# Editing a nanobody against the UPF0102 protein DCX00_09565

The target is DCX00_09565, a UPF0102 protein from Flavobacteriales, and the sequence used may be one domain of it. The binder is a 116-residue nanobody.

Target sequence: MRTTKRGLWGEGLAAKYLQSSGYTIVERNWRWRKLEIDLIARLHDEWVFIEVKTRKKGYLASALEAVDLHKQQRIIEASHHFIRRLSKPPMSIRFDIVCVEFDAVGSRIQHIPDAFISLP

Starting nanobody: EVQLVESGGGLVQAGGSLRLFCAASGFTVSDYGMAWLRQAPGKRREWVALIYPDGDIYYADSVKDRFTISRDNAKNTVSLQMNSLKPEDTAIYFCARKYKYVIDLWGQGTQVTVSS

Here is the predicted structure of the unmutated complex.
Amino acid sequence: MRTTKRGLWGEGLAAKYLQSSGYTIVERNWRWRKLEIDLIARLHDEWVFIEVKTRKKGYLASALEAVDLHKQQRIIEASHHFIRRLSKPPMSIRFDIVCVEFDAVGSRIQHIPDAFISLP
Amino acid sequence: EVQLVESGGGLVQAGGSLRLFCAASGFTVSDYGMAWLRQAPGKRREWVALIYPDGDIYYADSVKDRFTISRDNAKNTVSLQMNSLKPEDTAIYFCARKYKYVIDLWGQGTQVTVSS
């Protein structure tokens, strides 16, 4: 669950970035029971499930270390429940990370498509 | 400590065959779902074949009837027999260990190049 003003602000920036990049934002903070997904988007026929990470500039963690395996499992499980609500099976699904770095001057977005993979 | 090491990649002509091997250390391959995935230049990484502890096997449609995944429990290896290779099979092939829905261990990958 998002518990900080910084996290909500970062998700807003990520959503704007994705929209400017041609994505359609379908859901924000989508939930099913205790599972949640920060952003759900479309790009052409592809459904994209996005985890947003917001952090202060100068922290040297790579975006790849940002989502542990338990979190990946929960996001993938949540996506399955979302997909079952669709009238038509998706042709393609993808899991992305969007990292929002900020400082006193501004912010920067790092978008990592296909950050983790679901297996049948 | 815990790792996967792929081997057997190389250059092969279209219509040819190649066998990839994945050696596991630090765990028993028959205790996990084991997968082969591939990534072609400029493409997303996609799963190719999967074998479960109970012996159930799954293939992506693009490789069904051409590729065969197998497991050698005595050698603690997983292999991928690739027949009737096509240029579109050109990719880096990865061995991976599955736990629940996710991959929790990746090999370094081995290059397969299929020429016309």
């Amino acid at each position: 669950m998002r518990t900080t003003k910084r996290g909500l602000w970062g998700e807003g920036l990520a959503a704007k970035y994705l929209q400017s990049s041609g994505y359609t934002i379908v859901e924000r903070n989508w939930r099913w029971r205790k599972l949640e997904i920060d952003l759900i988007a479309r790009l052409h026929d592809e459904w994209v499930f996005i985890e947003v990470k917001t952090r202060k500039k100068g922290y040297l963690a790579s975006a790849l270390e940002a989502v542990d395996l338990h979190k990946q499992q929960r996001i993938i499980e949540a996506s399955h429940h979302f997909i079952r609500r669709l009238s038509k099976p998706p042709m393609s699904i993808r899991f992305d990370i969007v990292c929002v770095e900020f400082d006193a001057v501004g912010s920067r977005i790092q978008h990592i498509p296909d950050a983790f993979i679901s297996l049948p | 400590e815990v790792q996967l090491v792929e081997s057997g990649g190389g250059l092969v002509q279209a219509g040819g065959s190649l066998r990839l091997f994945c050696a596991a250390s630090g765990f028993t391959v028959s205790d996990y779902g084991m997968a082969w995935l591939r990534q072609a230049p400029g493409k997303r990484r996609e799963w190719v074949a999967l074998i479960y502890p109970d012996g159930d096997i799954y293939y992506a449609d693009s490789v069904k009837d051409r590729f065969t995944i197998s497991r050698d429990n005595a050698k603690n290896t997983v292999s991928l027999q690739m027949n009737s290779l096509k240029p579109e099979d050109t990719a880096i092939y990865f061995c991976a260990r599955k736990y629940k829905y996710v991959i929790d261990l990746w090999g370094q990958g081995t290059q397969v190049t299929v020429s016309s």

The target's site combines a helical stretch from Leu69 to His80, strand residues Glu46 and Ser92 to Arg94, and a loop from Asp114 to Pro120. Numbering is sequential along each chain, with no antibody scheme applied.

Nothing here is measured: all structures are computed, and each effect is judged from a model's assessment of the interface. Each step edits the parent sequence, the best design up to that point, and is compared with it.

## Step 1: tyrosine 99 to tryptophan

Tyr99 lies in the binder's CDR3 loop. The model cannot place the starting design with confidence, so its contacts are unknown. The edit is predicted to be helpful and is carried forward. Trp99 rests against the target's Leu69 and His70, and its larger ring system probably covers more of the helix surface.

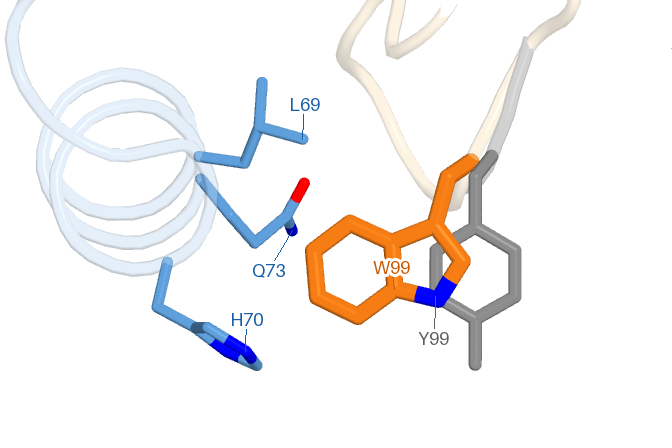
Tyrosine 99 to tryptophan, with the old side chain in gray, the new one in orange, and the target's Leu69, His70 and Gln73 in blue. Each close-up shows one of several predicted models, with close polar atoms joined by dashes; the text follows the consensus of the predictions, so the two can differ.

## Step 2: tyrosine 101 to leucine

Tyr101 in CDR3 lies against the target's Gln73, Ile76 and His80, while its backbone hydrogen-bonds to Gln73 and to the backbone of Leu119. The change is predicted to be harmless but no gain, so the parent sequence stays. Leucine gives up only the His80 contact, suggesting that the backbone bonds matter more than the ring.

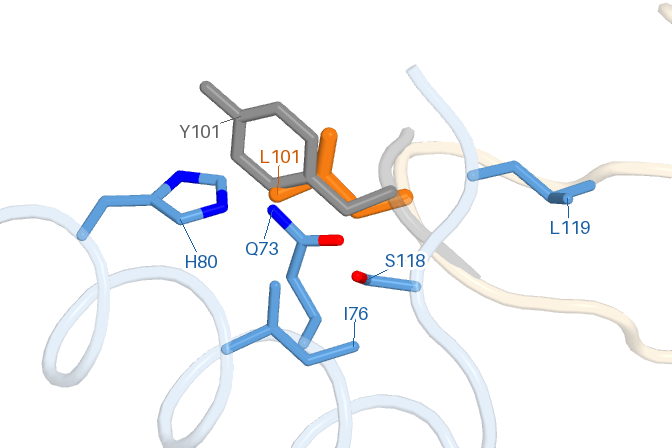
Tyrosine 101 to leucine, with the target's Gln73, Ile76, His80 and Leu119.

## Step 3: aspartate 104 to leucine

Asp104 in CDR3 touches the target's Leu69. With leucine, the nanobody is far less likely to bind, by the model, and has no reliable placement. Pairing two leucines looks attractive, but this position may need a polar or acidic group, a need the contacts do not explain.

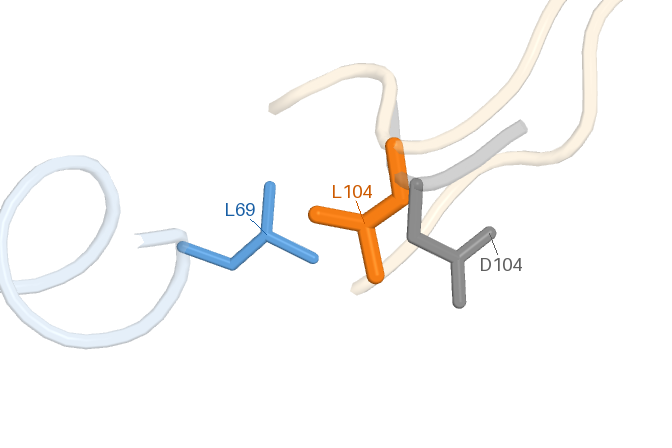
Aspartate 104 to leucine, overlaid on the parent sequence's pose beside the target's Leu69.

## Step 4: tyrosine 101 to phenylalanine

This edit removes the hydroxyl from the ring that meets the target's Gln73, Ile76 and His80. It is predicted to be tolerated, with no real change, and is not adopted. Phe101 keeps all three contacts and both backbone hydrogen bonds, so the hydroxyl appears dispensable.

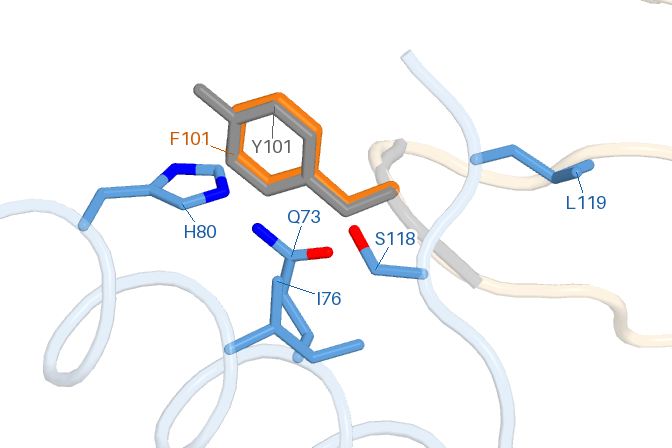
Tyrosine 101 to phenylalanine, with the target's Gln73, Ile76, His80 and Leu119.

## Step 5: valine 102 to serine

Val102 in CDR3 nestles against the target's Leu69, Gln72 and Gln73. The model predicts a very damaging effect and no longer settles on a binding mode. Serine is smaller and polar, and probably cannot replace valine's nonpolar fit against the helix.

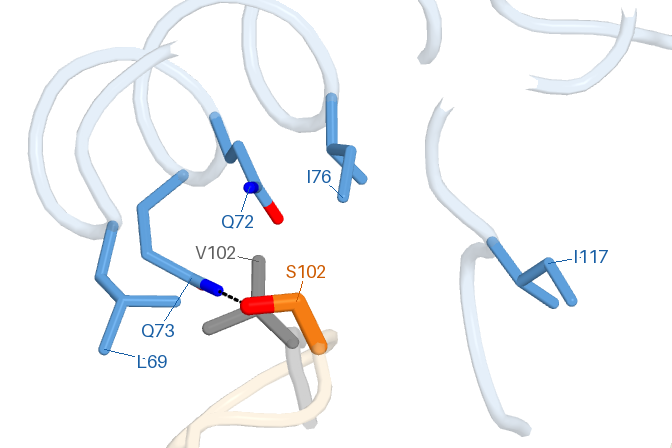
Valine 102 to serine, with the target's Leu69, Gln72 and Gln73.

## Step 6: alanine 35 to isoleucine

Ala35 in CDR1 only grazes the target's Leu119. The variant is expected to be a weaker binder. Ile35 does press on Leu119, but the nanobody shifts. Its Tyr58, Trp99 and Lys100 gain contacts, while its Arg44 loses a salt bridge to the target's Glu46 and contact with Asp114, and its Arg45 leaves Ile117. The added bulk seems to displace more than it contributes.

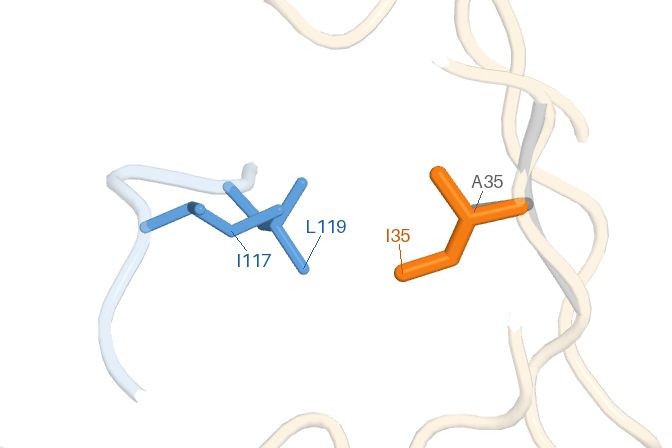
Alanine 35 to isoleucine, with the earlier binder overlaid on the new pose near the target's Ile117 and Leu119.

## Step 7: lysine 98 to valine

Lys98 in CDR3 lies along the target's Leu119 and hydrogen-bonds to the backbone of Pro120. Replacing it is predicted to be harmful. Valine still touches Leu119 but cannot make that bond. The binder's Tyr58 gains Pro120, but Trp99 loses His70 and Tyr101 loses Gln73, so lysine may also help hold CDR3 in register.

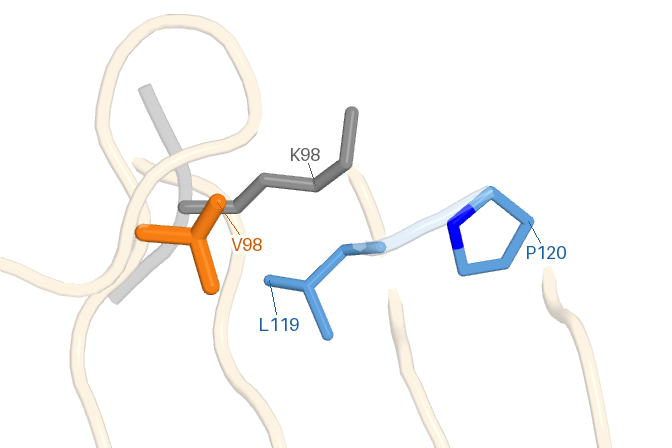
Lysine 98 to valine, with the target's Leu119 and Pro120.

## Step 8: valine 102 to isoleucine

This edit adds one carbon to the side chain facing the target's Leu69, Gln72 and Gln73. A much weaker binder is expected, and the model finds no dependable pose. Since serine also fares badly, the space seems to need a nonpolar group of just valine's size.

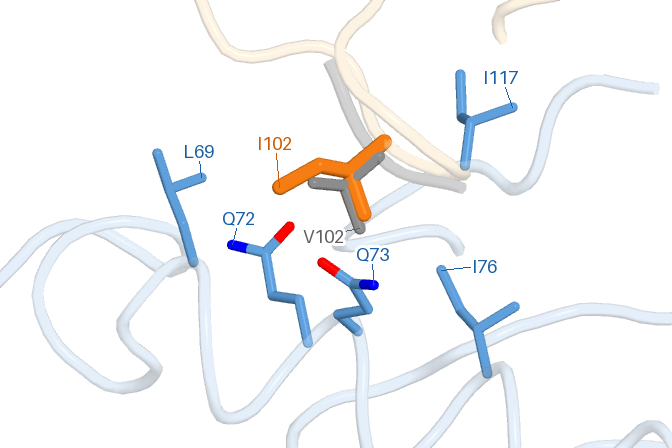
Valine 102 to isoleucine, with the target's Leu69, Gln72 and Gln73.

## Step 9: tryptophan 99 to serine

Trp99 covers the target's Leu69 and His70. Serine is predicted to be very harmful, leaving the nanobody's position uncertain. Losing the broad ring probably removes a main support on the helix.

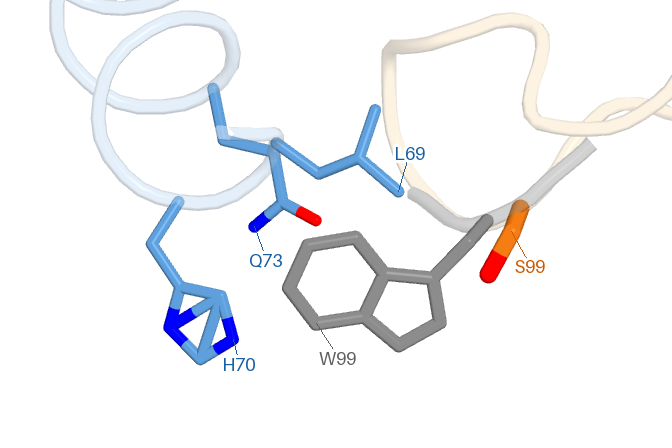
Tryptophan 99 to serine, with the target's Leu69, His70 and Gln73.

## Step 10: isoleucine 103 to valine

Ile103 in CDR3 sits against the target's Leu119. The edit is predicted to be advantageous and joins the parent sequence. Valine keeps the contact, and the binder's framework Leu37 now reaches Leu119 too, although its Arg45 leaves Ile117. Trimming one carbon may let Leu119 settle closer to the framework.

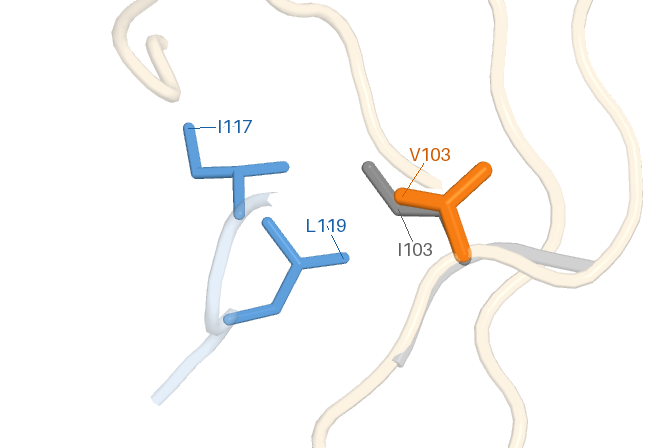
Isoleucine 103 to valine, with the target's Ile117 and Leu119.

## Step 11: tryptophan 99 to leucine

In this parent sequence, Trp99 spans the target's Leu69, His70 and Gln73. By the model, the leucine variant is much less likely to bind. Leu99 merely brushes Gln73, and the binder's Trp106 loses Ile117. Given the tyrosine and serine results, the position seems to need tryptophan's breadth, beyond simple hydrophobicity.

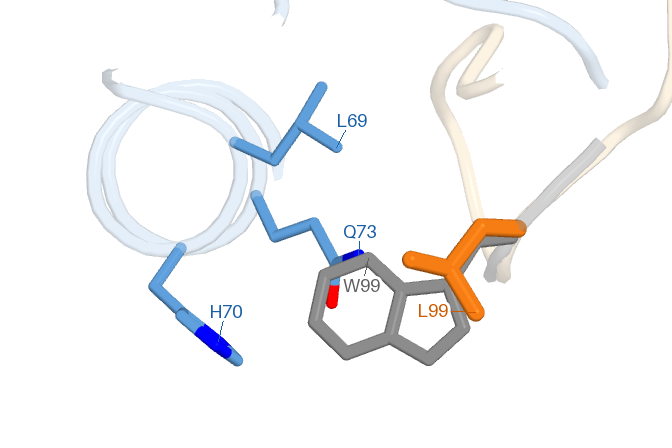
Tryptophan 99 to leucine, with the target's Leu69, His70 and Gln73.

## Step 12: valine 103 to threonine

Val103 contacts the target's Leu119, and threonine has nearly the same shape. The swap is predicted to be severely damaging, and no trustworthy pose remains. A hydroxyl in place of a methyl probably pays to shed water here without finding a hydrogen-bond partner.

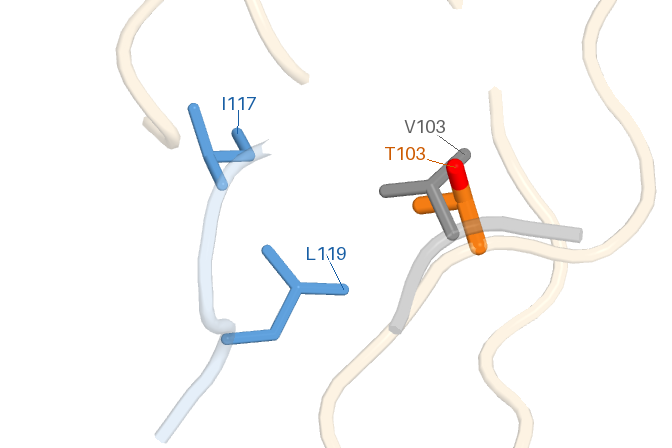
Valine 103 to threonine, with the target's Ile117 and Leu119.

## Step 13: aspartate 104 to glutamate

Asp104 now makes only glancing contact with the target's Leu69. Glutamate is expected to give a stronger binder and is kept. Glu104 rests properly on Leu69. Its extra methylene likely adds reach while preserving the charge that leucine removes.

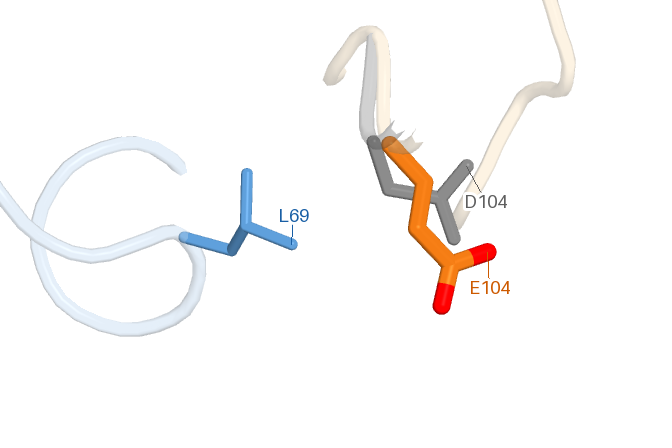
Aspartate 104 to glutamate, with the target's Leu69.

## Step 14: lysine 98 to isoleucine

Lys98 still touches the target's Leu119 and bonds to the Pro120 backbone. The model predicts that isoleucine is very harmful. The Leu119 contact survives, but the bond does not. The binder's Leu50 and Tyr58 gain contacts, while its Leu37, Arg44 and Trp99 lose Leu119, Ser92 and Gln73 respectively. More nonpolar surface apparently cannot replace the bond.

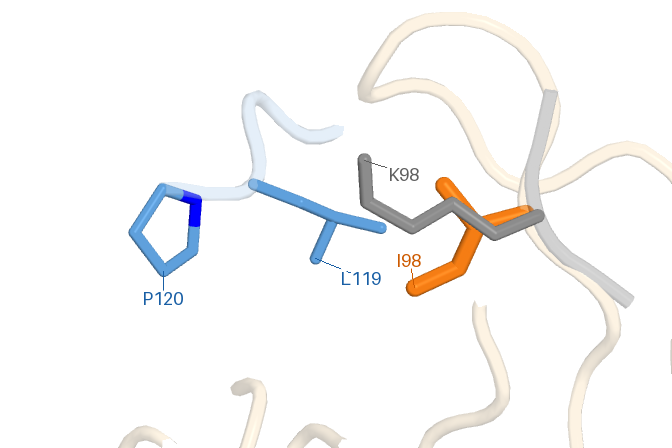
Lysine 98 to isoleucine, with the target's Leu119 and Pro120.

## Step 15: valine 102 to isoleucine

The edit returns in a parent sequence carrying Val103 and Glu104, where Val102 still meets the target's Leu69, Gln72 and Gln73. It is predicted to be damaging, though less so than before. A pose survives, but Ile102 loses Gln73, and the binder's Trp99 and Tyr101 lose Leu69 and Glu77. The extra carbon may lever CDR3 off the helix.

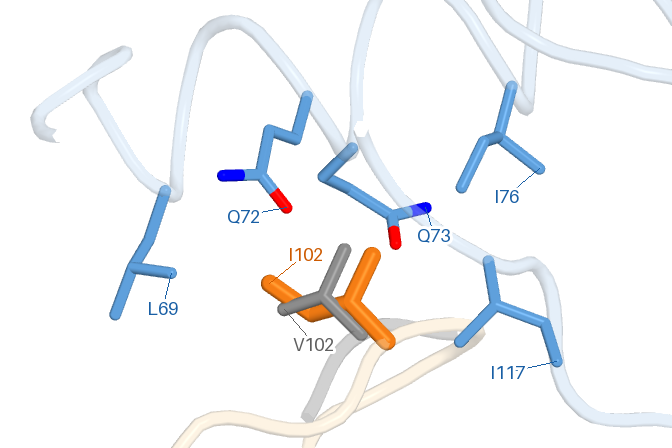
Valine 102 to isoleucine in the later parent sequence, with the target's Leu69, Gln72 and Gln73.

## Step 16: lysine 98 to leucine

Leucine, which branches farther from the backbone than isoleucine, replaces the lysine that engages the target's Leu119 and Pro120. This variant is expected to be a far weaker binder. Again only the Leu119 contact remains at this position. The binder's Leu50 takes over from Leu37 on Leu119, its Arg45 loses a bond to the Asp114 backbone, and its Tyr101 leaves Glu77. The missing amine looks like the common problem.

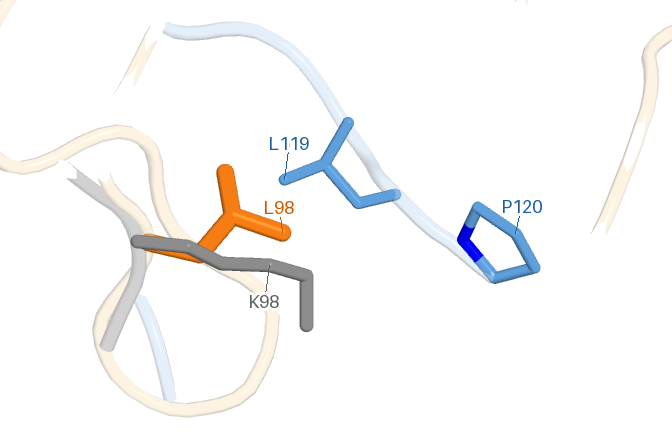
Lysine 98 to leucine, with the target's Leu119 and Pro120.

## Step 17: tyrosine 52 to lysine

Tyr52 in CDR2 hydrogen-bonds to the backbone of the target's Pro120. With lysine, the nanobody is more likely to bind, by the model, and the edit is carried forward. Lys52 has no persistent contact with the target, so the contacts do not explain the gain. Pro120 ends the modelled chain, and a nearby positive charge might suit its terminal carboxylate, but that is conjecture.

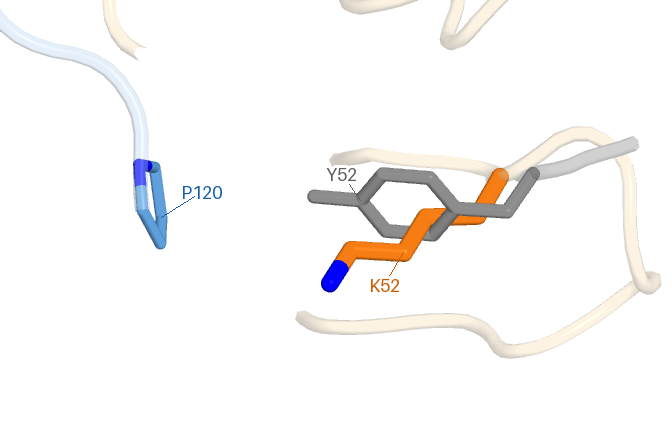
Tyrosine 52 to lysine, with the target's Pro120.

## Step 18: valine 103 to leucine

Val103 rests on the target's Leu119. Enlarging it is predicted to be highly damaging. Leu103 reaches Ile117 as well, and the binder's Lys52 and Tyr58 pick up Pro120. However, its Leu37 loses Leu119, and its Arg44 loses hydrogen bonds to Ser92 and the Ile93 backbone. Like isoleucine, leucine seems too bulky to let the framework close in.

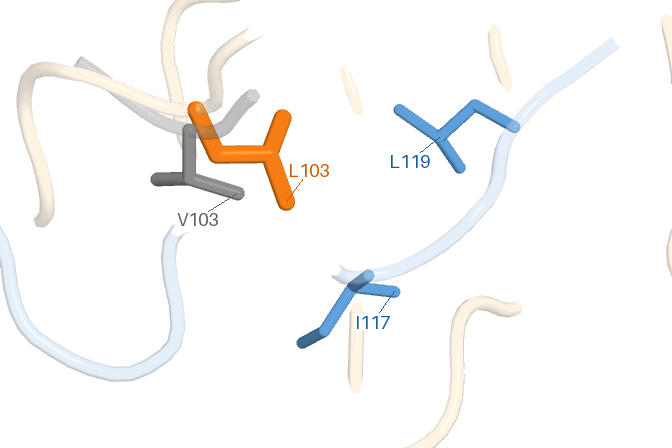
Valine 103 to leucine, with the earlier binder overlaid on the new pose near the target's Ile117 and Leu119.

## Step 19: lysine 98 to leucine

The edit is repeated with Lys52 present, while Lys98 still holds the target's Leu119 and the Pro120 backbone. Binding becomes far less likely, by the model, which cannot place this variant with any assurance. The lysine at 52 apparently cannot stand in for the one at 98.

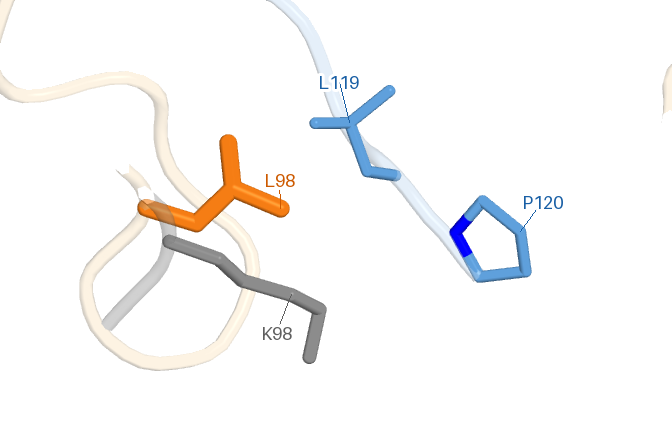
Lysine 98 to leucine in the parent sequence carrying Lys52, with the target's Leu119 and Pro120.

## The resulting design

The best design comes from step 17 and carries four edits: tyrosine 52 to lysine, tyrosine 99 to tryptophan, isoleucine 103 to valine and aspartate 104 to glutamate. It is expected to be a far stronger binder than the start, and its predicted interface is confident.

Final nanobody: EVQLVESGGGLVQAGGSLRLFCAASGFTVSDYGMAWLRQAPGKRREWVALIKPDGDIYYADSVKDRFTISRDNAKNTVSLQMNSLKPEDTAIYFCARKWKYVVELWGQGTQVTVSS

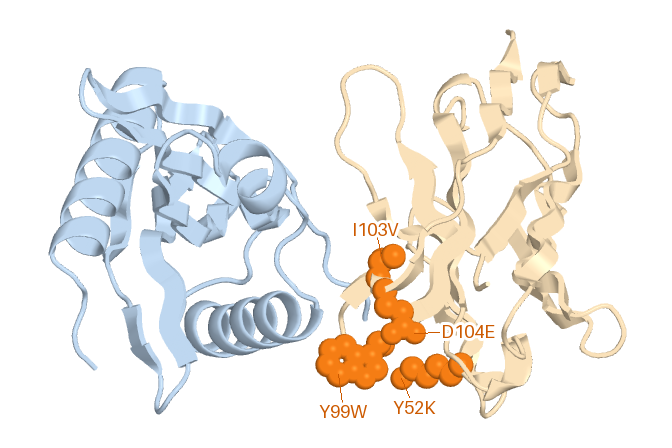
The whole final complex, with the target in pale blue, the binder in pale orange and the side chains that differ from the start as orange spheres.

## What this target wants from a binder

The predictions favor a CDR3 that bridges the target's helix and its terminal loop. On the helix, they favor tryptophan's broad ring at binder position 99, valine's compact nonpolar shape at 102, and glutamate at 104, all touching the target's Leu69. Position 101 hydrogen-bonds through its backbone and accepts tyrosine, phenylalanine or leucine.

On the loop, they favor lysine at binder position 98 to bond with the target's Pro120, and valine at 103 against Leu119. Alanine is preferred to isoleucine at 35, and lysine to tyrosine at 52. The binder's Leu37, Trp47, Leu50 and Trp106 add nonpolar contacts across the target's Ile117, Leu119 and Pro120. Its Arg44 forms salt bridges with the target's Glu46 and Asp114 and hydrogen bonds with Ser92 and Ile93. These five supporting positions are never edited, so their importance is inferred from the structure.

The predictions argue against nonpolar replacements at binder positions 98 and 104, smaller side chains at 99, polar ones at 102 and 103, and extra bulk at 35, 102 or 103. A new local contact can come at the expense of others across the interface.